Reshaping an antibody against a thioredoxin-like protein

The starting design is an antibody Fv, a VH chain paired with a VL chain, and modelling finds no settled way for it to sit on its target, a thioredoxin-like fold domain-containing protein from an Anaerolineaceae bacterium. However plausible they seem, all structures and binding effects here are computed, not measured.

The target: MDTLTVYIADDCWSCAETQRILEDVVPQFPNLLLNLVNTAEQPLPENVFAVPTYLLNGKIISLGNPTREALEKRLASIAAK

The starting design: VH: QVQLKQSGAELMKPGASVKISCKATGYTFTDYVMEWVKQRPGHGLEWIGEIDPADGDTNYNEKFKGKATLTADTSSNTAYMQLSSLTSEDSAVYYCARADIFMVGGKEVYIWDFWGQGTSVTVSS VL: DIQLTQSPASLSASVGETVTITCRASGNIDGLLAWYQQKQGKSPQLLVYNAQILEDGVPSRFSGSGSGTQYSLKINSLQPEDFGNYYCQHIDPLSSTFGGGTKLELK

The two are predicted to dock like this:
Amino acid sequence: MDTLTVYIADDCWSCAETQRILEDVVPQFPNLLLNLVNTAEQPLPENVFAVPTYLLNGKIISLGNPTREALEKRLASIAAK
Amino acid sequence: QVQLKQSGAELMKPGASVKISCKATGYTFTDYVMEWVKQRPGHGLEWIGEIDPADGDTNYNEKFKGKATLTADTSSNTAYMQLSSLTSEDSAVYYCARADIFMVGGKEVYIWDFWGQGTSVTVSS
Amino acid sequence: DIQLTQSPASLSASVGETVTITCRASGNIDGLLAWYQQKQGKSPQLLVYNAQILEDGVPSRFSGSGSGTQYSLKINSLQPEDFGNYYCQHIDPLSSTFGGGTKLELK
Repeated sequence: MDTLTVYIADDCWSCAETQRILEDVVPQFPNLLLNLVNTAEQPLPENVFAVPTYLLNGKIISLGNPTREALEKRLASIAAK
Repeated sequence: QVQLKQSGAELMKPGASVKISCKATGYTFTDYVMEWVKQRPGHGLEWIGEIDPADGDTNYNEKFKGKATLTADTSSNTAYMQLSSLTSEDSAVYYCARADIFMVGGKEVYIWDFWGQGTSVTVSS
Repeated sequence: DIQLTQSPASLSASVGETVTITCRASGNIDGLLAWYQQKQGKSPQLLVYNAQILEDGVPSRFSGSGSGTQYSLKINSLQPEDFGNYYCQHIDPLSSTFGGGTKLELK
């Protein structure tokens, strides 16, 4: 099972768009586990230095919000493997 | 921890062929493109080509077509570069490097974040 | 094909000085430029990507800037470990090009 982890923060102006992107894209991938993490609850890992940041199976795939198309393409390529 | 370990130094005669290996550990081999680079004193860094280990697809710098052949073995997580018809111009240090693609603000960005230690090839005159 | 011209080809400086290395592209590369450091006998190490983003673990005295065809790497307050060779790189989906390099030497 693949895991998409997305770090956000309370003072993050672009993180409202993060929520919309995830709502549009994640349902297309029923075997994908979404782990949405707010930095108020957990500190950022050492390899993550900004929000929003998207990780697929622990690997950073986007610094900031991607386009919906780019995220869909990346998630589809991993699921096919 | 990501590591690219290259095969050892080679002393070769003109006209021979050599095959250099680059063994990947610490990451999913098929998720990243493998790049190859030549470095001679006074010539800086030259891109040779790349291979996608997932499907074996390759792209070559035109200068190296017919000289270099890139392959990958997913059962051993090892990329290979073969150099054919060796001449003194092929004497160099050769590097493999892992290429990553990710998005920054919706733009695709390419980086080579981990490099092998280099393989010295010396072709005798 | 994009060509990259680095300048200067060599540079002598003292510890504590600030230096700037430039990289000029033959066409607009839209910030798709990386900087590498290579010490004698070692493989290149990524410093900066996307023109201005520092790779994890790189000291903040390094910074990248530029847009279009003109890019720079700045090293504030040089340290002894900063001497070596520096290369810029442009990557597009099908190719990669390196600048000719800049040798940074202790004065």

Binder residues always carry VH or VL, and residues without that label belong to the target. Numbering runs sequentially along each chain instead of following an antibody scheme. Each round makes its swaps in the parent sequence, the best design so far.

Round 1 changes VH Phe102 in CDR-H3, the third binding loop of VH, where no contacts can yet be assigned. Does VH Phe102Leu strengthen or weaken the complex with the target?

Prediction: Strengthens it, and the variant becomes the parent sequence. VH Leu102 lies against Ile60, Ile61, Ser62 and Leu63, a largely hydrophobic target strand. Leucine may fit this surface more easily than a broad, rigid ring.

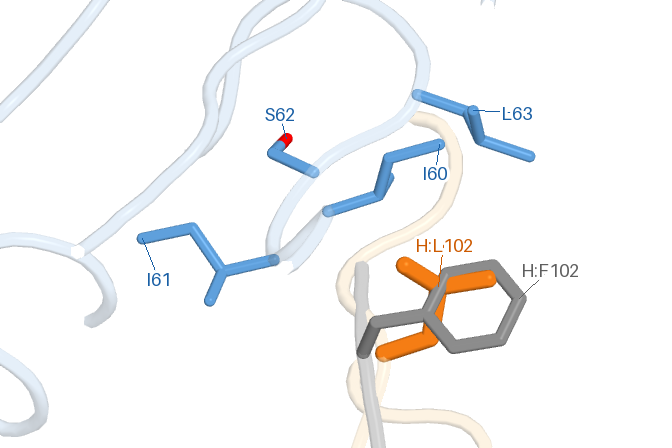
VH Phe102Leu beside Ile60, Ile61, Ser62 and Leu63, with the old side chain gray, the new one orange and target residues blue. Only one of the repeated predictions is pictured each time, with dashes for its possible hydrogen bonds; the text counts only contacts that most of the models share.

In round 2, VH Gly105 starts with a backbone hydrogen bond to Leu63, while VH Gly106 only grazes Asn65, Pro66 and Thr67. Does binding get worse or better with VH Gly105Asn and VH Gly106Tyr?

Prediction: Far better, most likely, and both swaps are kept. VH Asn105 retains the bond, while VH Tyr106 bonds to the backbone of Asn65 and rests against Asn65, Pro66 and Thr67. Covering this loop with a ring plausibly outweighs the packing lost between VH Tyr32 and Lys59 and between VH Leu102 and Ser62, though the swaps share the credit.

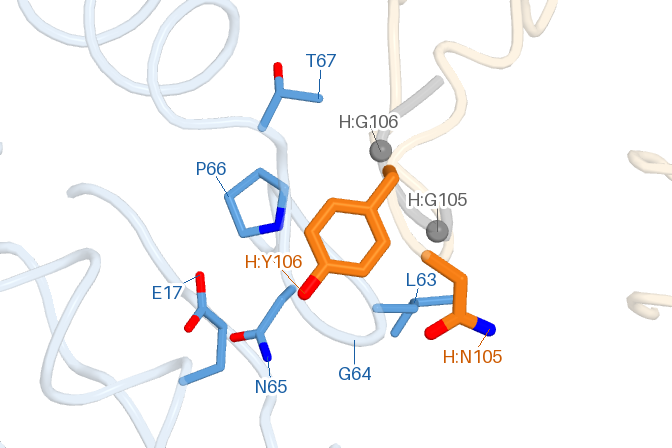
VH Gly105Asn and VH Gly106Tyr with Glu17 and the target stretch from Leu63 to Thr67.

Round 3 takes VH Asp100, which forms a salt bridge with Lys59, and VH Asn105, bonded to the Leu63 backbone. Would ordering VH Asp100Glu with VH Asn105Val give me a better binder than I have now?

Prediction: No, a far worse binder, so the parent sequence stands. The variant has no reliable placement. A longer acid could misalign the salt bridge, or branched valine could distort the loop, but the effects cannot be separated.

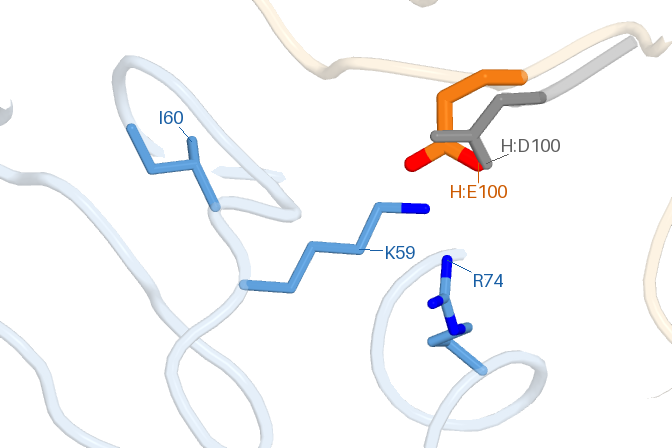
VH Asp100Glu near Lys59, Ile60 and Arg74.

Round 4 involves VH Tyr32, which hydrogen bonds to Lys59 from CDR-H1, and again VH Asn105, the partner of Leu63. Does VH Tyr32Gln with VH Asn105Val compromise recognition of the target?

Prediction: Yes, severely, and neither swap is kept. Again the antibody finds no definite position. Valine is common to this round and the previous one, which makes it a suspect, although it is not tested alone.

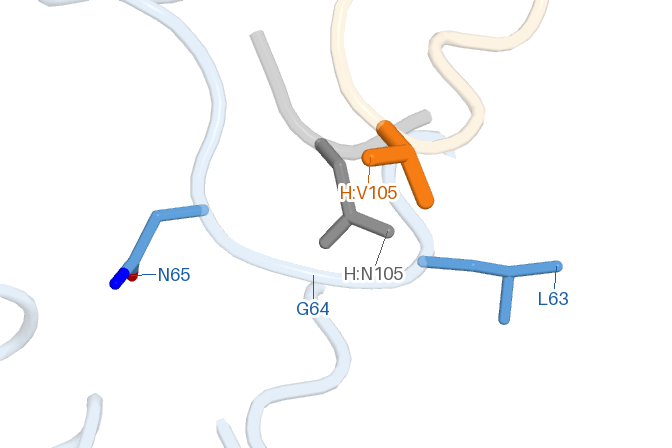
VH Asn105Val beside Leu63, Gly64 and Asn65.

Round 5 turns to VH Tyr106, which covers Asn65, Pro66 and Thr67 and bonds to the Asn65 backbone. Does VH Tyr106His strengthen or weaken the complex?

Prediction: Weakens it greatly, so tyrosine stays. Histidine preserves the backbone bond and still touches Asn65 and Thr67, but loses Pro66. Aromatic rings often stack well against proline, and the smaller, more polar histidine probably covers this patch less effectively.

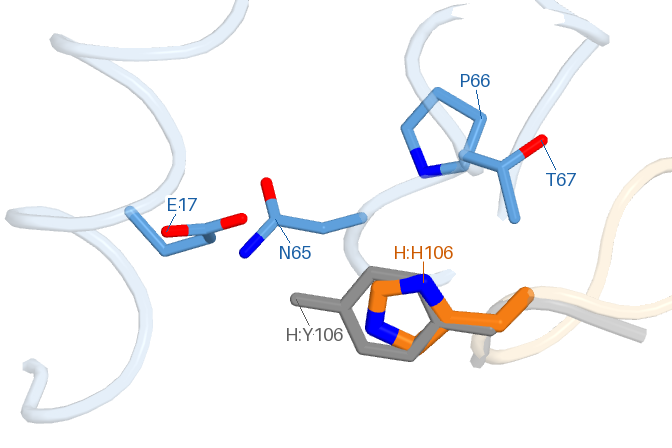
VH Tyr106His with Glu17, Asn65, Pro66 and Thr67.

Going into round 6, VH Met103 pairs its backbone with Ile61 and Leu63, hydrogen bonds to Ser62, and touches Ile61, Ser62, Pro66 and Ala70. VH Asn105 also bonds to Leu63. Is binding worse or better with VH Met103Leu and VH Asn105Tyr?

Prediction: Far worse, most likely, and both are dropped. The hydrogen bonds survive, VH Tyr105 leans on Leu63 and Gly64, and VH Asp100 gains a salt bridge to Arg74. VH Leu103 lacks the packing against Ile61, but the contacts hardly explain so large a decline.

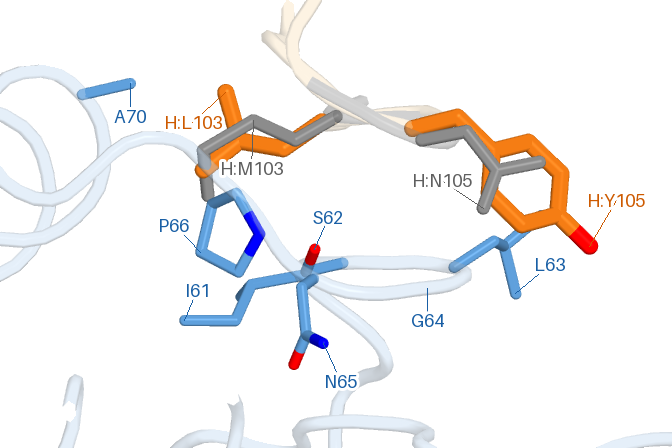
VH Met103Leu and VH Asn105Tyr along Ile61 to Pro66, with Ala70.

Round 7 revisits VH Met103, lying between the target strand and Ala70, along with VH Trp112, which has no lasting target contact. Would ordering VH Met103Ser with VH Trp112Phe give me a better binder?

Prediction: Yes, a better binder, and both swaps carry forward. VH Ser103 keeps the backbone pairing and touches Ser62 and Pro66, while VH Phe112 stays off the target. Elsewhere, VH Asp31 gains a hydrogen bond to Ser77, VH Asp100 bridges to Arg74 and VH Glu108 meets Ala70, as VH Tyr32 releases Lys59 and VH Val104 leaves Leu63. Together, the smaller side chains may let the loop settle toward the target helix.

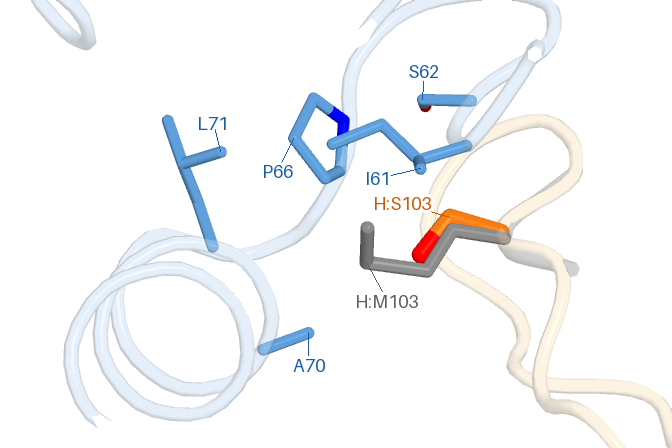
VH Met103Ser among Ile61, Ser62, Pro66, Ala70 and Leu71.

In round 8, VH Asp31 begins with its bond to Ser77 and a salt bridge to Lys81, and VH Ser103 is paired with the strand. Does VH Asp31Tyr with VH Ser103Asp compromise recognition?

Prediction: Yes, recognition is compromised, and the parent sequence is unchanged. VH Tyr31 trades its polar contacts for packing against Ile78, while VH Asp103 makes the same contacts as serine. VH Val104 regains Leu63, but VH Glu108 loses Ala70 and VL Ile53 loses Phe49. The missing salt bridge or the cost of putting a charge against the strand could be responsible.

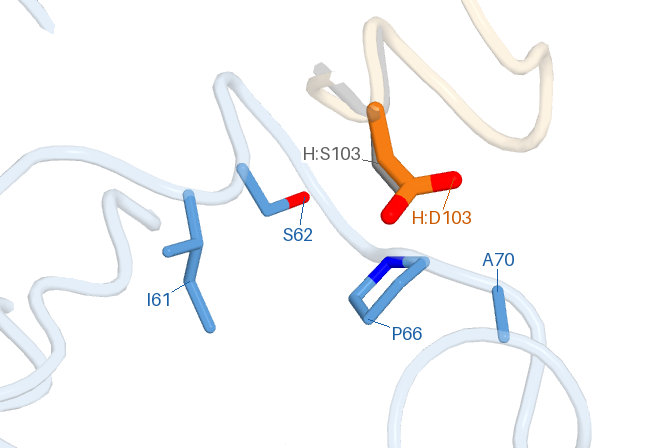
VH Ser103Asp with Ile61, Ser62, Pro66 and Ala70.

Round 9 spans both chains: VH Ile101 has a backbone hydrogen bond with Arg74, and VL Gln52, in CDR-L2, rests on Phe49. Does VH Ile101Glu with VL Gln52Lys strengthen or weaken the complex?

Prediction: Strengthens it, and both join the parent sequence. VH Glu101 keeps the bond and adds a salt bridge to Lys73, while VL Lys52 remains on Phe49. An acid should suit this positively charged face of the helix, though either swap may contribute.

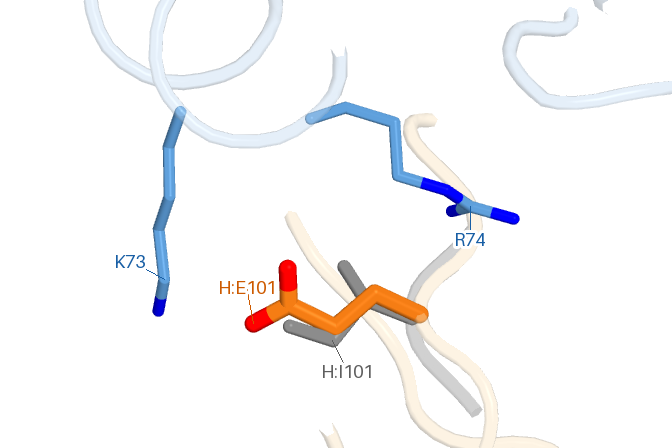
VH Ile101Glu beside Lys73 and Arg74.

Round 10 returns to VH Asn105, bonded to Leu63, and VH Tyr106, spread over Asn65 to Thr67. Does binding get worse or better with VH Asn105Asp and VH Tyr106Gly?

Prediction: Much worse, most likely, so neither is adopted. The backbone bonds persist, but the ring's packing disappears. VH Leu102 also loses Ile60, VH Glu108 loses Ala70 and VL Asn50 loses Leu63. Backbone bonding alone appears insufficient here, although the new acid may share the blame.

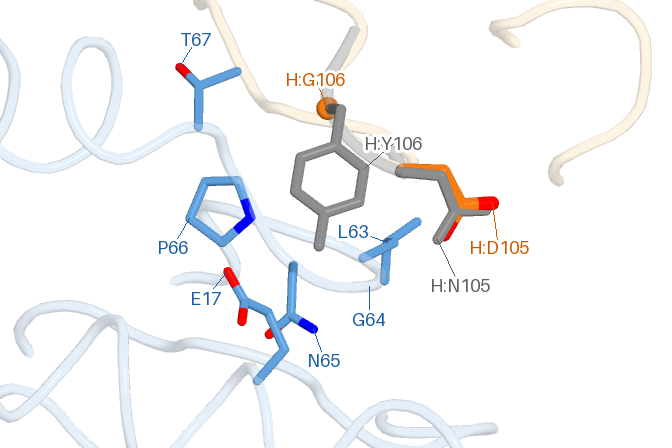
VH Asn105Asp and VH Tyr106Gly with Glu17 and Leu63 to Thr67.

In round 11, VH Thr28 starts out just brushing Lys81, and VH Leu102 nestles against Ile60 and Ile61. Would ordering VH Thr28Ile with VH Leu102Glu improve on my current binder?

Prediction: No, it gives a far worse binder and is set aside. No dependable arrangement of the complex emerges. A charge facing hydrophobic isoleucines is a plausible cause, though the swaps are not tested separately.

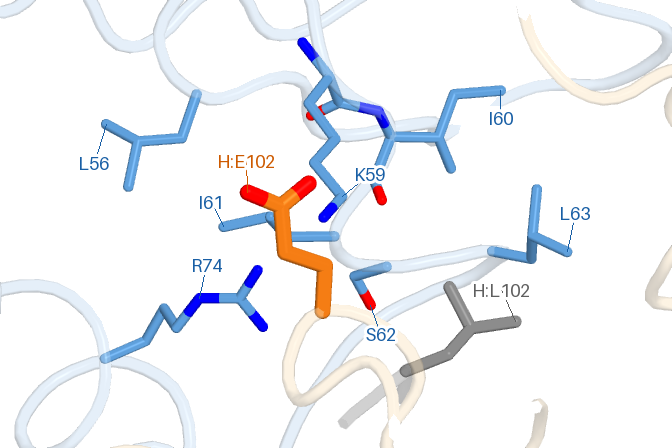
VH Leu102Glu overlaid on the parent's pose, with Leu56, Lys59 to Leu63 and Arg74.

Round 12 changes only VL Lys52, which lies against Phe49. Does VL Lys52Trp compromise recognition of the target?

Prediction: Yes, recognition suffers, and lysine stays. Tryptophan makes no consistent target contact, despite the aromatic neighbor on offer. Both glutamine and lysine reach Phe49, suggesting that this spot suits a slender, flexible side chain.

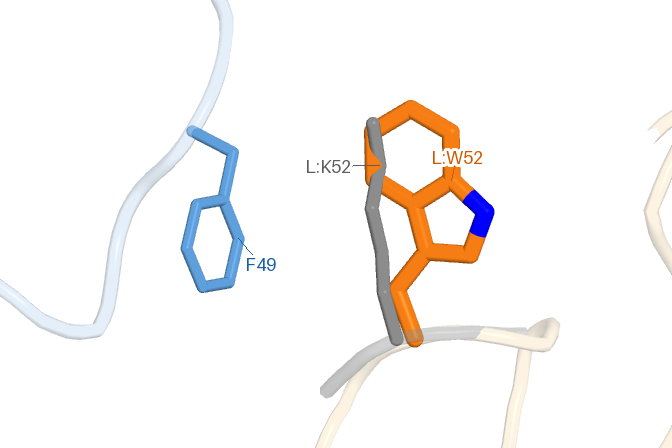
VL Lys52Trp with Phe49.

Round 13 concerns VH Ser103, which pairs with Ile61 and Leu63 and touches Ser62 and Pro66, and VH Asn105, also bonded to Leu63. Does VH Ser103Gly with VH Asn105Leu strengthen or weaken the complex?

Prediction: Weakens it sharply, and the parent sequence holds. The antibody can no longer be placed with any certainty. Glycine may loosen the paired segment, and leucine may suit the loop poorly. Even backbone contacts can depend on side chains to set their geometry.

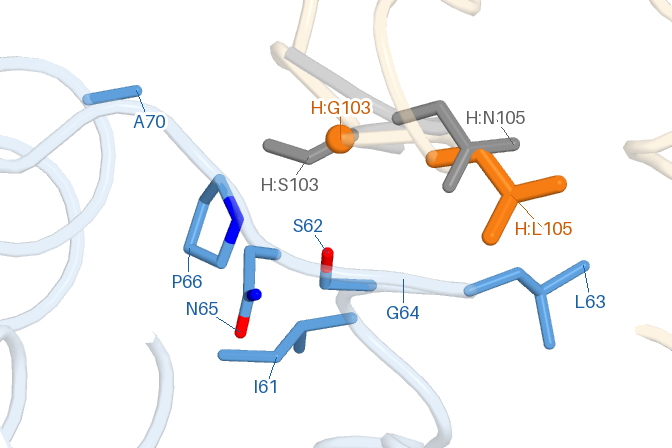
VH Ser103Gly and VH Asn105Leu with Ile61 to Pro66 and Ala70.

Round 14 takes VH Tyr106, on the Asn65 to Thr67 loop, and VH Asp113, in glancing contact with Lys59. Is binding worse or better with VH Tyr106Arg and VH Asp113Gly?

Prediction: Far worse, most likely, and both are discarded. VH Arg106 keeps the loop contacts and even adds a salt bridge to Glu17. However, VH Glu108 leaves Ala70 and takes over Arg74 from VH Asp100, and VH Leu102 loses Ile60. The added charge pairing apparently cannot pay for this rearrangement, whichever swap causes it.

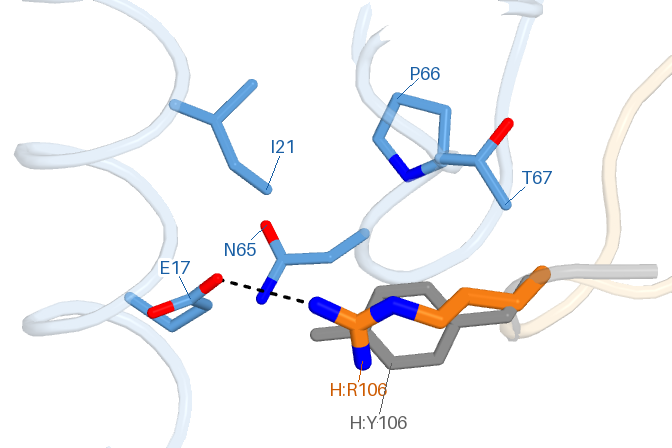
VH Tyr106Arg with Glu17, Ile21, Asn65, Pro66 and Thr67.

In round 15, VH Ser103 begins against Ser62 and Pro66, and VH Tyr106 against Asn65, Pro66 and Thr67. Would ordering VH Ser103Met with VH Tyr106Gly give me a better binder?

Prediction: No, a worse binder, so the parent sequence remains. Methionine reaches Ala70 while VH Glu108 loses it, and glycine keeps only the backbone bond to Asn65. Losing the ring probably hurts again, though the decline is milder than in round 10, where glycine comes with a different swap.

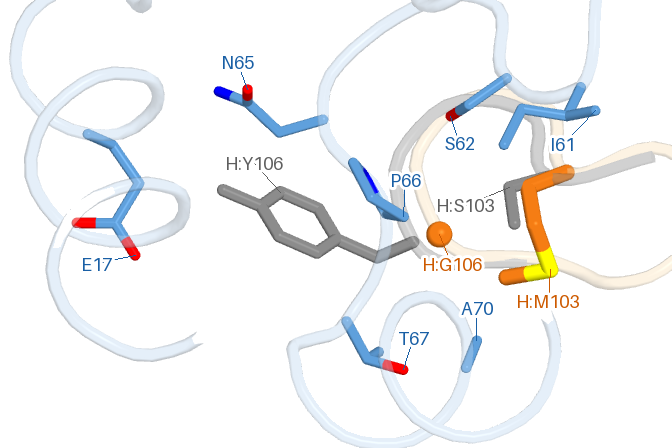
VH Ser103Met and VH Tyr106Gly with Ile61, Ser62, Asn65 to Thr67 and Ala70.

Round 16 pairs VH Asp113, at the fringe of Lys59, with VL Asn50, which touches Leu63. Does VH Asp113His with VL Asn50Phe compromise recognition?

Prediction: Yes, badly, and neither swap survives. Both new residues keep the old contacts, yet VH Asp100 loses its salt bridges to Lys59 and Arg74, and VH Leu102 loses Ile60. The damage looks indirect, perhaps through a shift in CDR-H3.

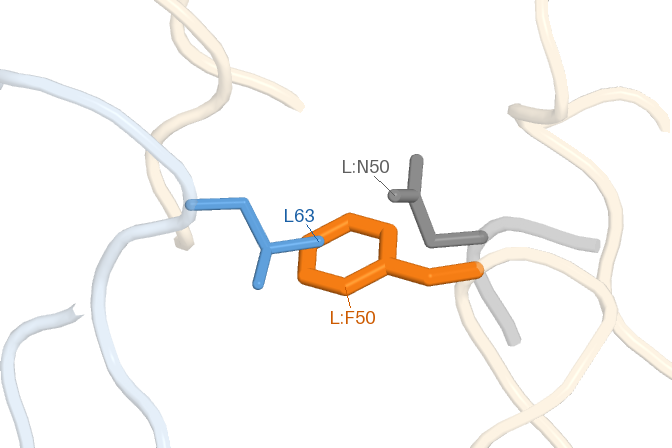
VL Asn50Phe beside Leu63.

Round 17 alters VH Ala99 in CDR-H3 and VL Pro93 in CDR-L3, neither in sustained contact with the target. Does VH Ala99Gly with VL Pro93Gly strengthen or weaken the complex?

Prediction: Strengthens it, and both are kept. Neither glycine engages the target, so contacts do not explain the gain. Extra backbone freedom might help the loops settle.

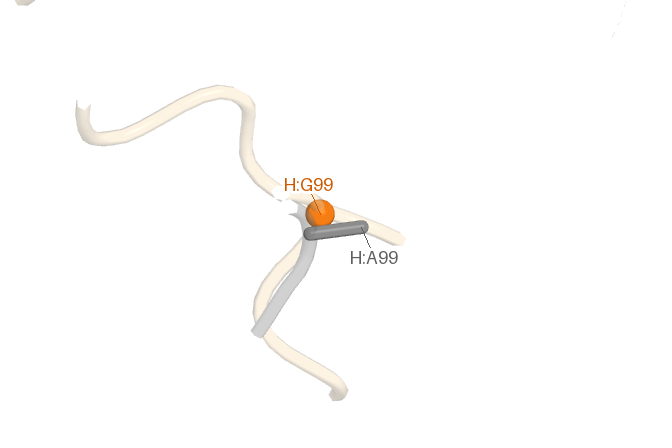
VH Ala99Gly, with no target residue close enough to draw.

The round 17 design is the best overall, with a confidently modelled interface and far better predicted binding than the start. It carries VH Ala99Gly, VH Ile101Glu, VH Phe102Leu, VH Met103Ser, VH Gly105Asn, VH Gly106Tyr, VH Trp112Phe, VL Gln52Lys and VL Pro93Gly.

The final design: VH: QVQLKQSGAELMKPGASVKISCKATGYTFTDYVMEWVKQRPGHGLEWIGEIDPADGDTNYNEKFKGKATLTADTSSNTAYMQLSSLTSEDSAVYYCARGDELSVNYKEVYIFDFWGQGTSVTVSS VL: DIQLTQSPASLSASVGETVTITCRASGNIDGLLAWYQQKQGKSPQLLVYNAKILEDGVPSRFSGSGSGTQYSLKINSLQPEDFGNYYCQHIDGLSSTFGGGTKLELK

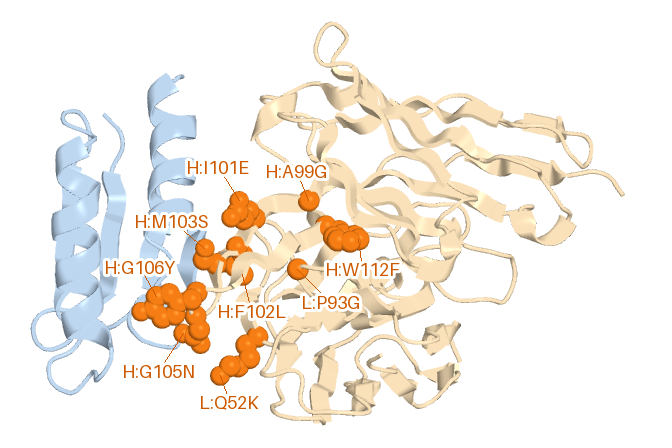
The whole final complex, with the target pale blue, the binder pale orange and side chains that differ from the start as orange spheres.

What does this target want? The predictions favor a CDR-H3 that pairs its backbone with Ile61, Leu63 and Asn65. Along it, they favor aliphatic VH Leu102 against the hydrophobic strand, small polar VH Ser103, neutral polar VH Asn105, and aromatic VH Tyr106 over Pro66.

Around that core, they favor acids facing the target's basic residues: VH Asp100 with Lys59 and Arg74, and VH Asp31 with Lys81. VH Glu101 keeps its backbone bond with Arg74, though its Lys73 salt bridge is absent from the final model, and VH Arg98 sits near the like charge of Lys59. VL Asn50, flexible VL Lys52 and hydrophobic VL Ile53 cover the patch formed by Phe49, Ile60 and Leu63.

The clearest predicted losses to avoid are VH Tyr106His and VL Lys52Trp, each tested alone. Paired swaps also caution against charging VH Leu102, replacing VH Asn105 or VH Asp113, and removing the ring of VH Tyr106. In these predictions, a new contact is worth having only if the rest of the interface can accommodate it.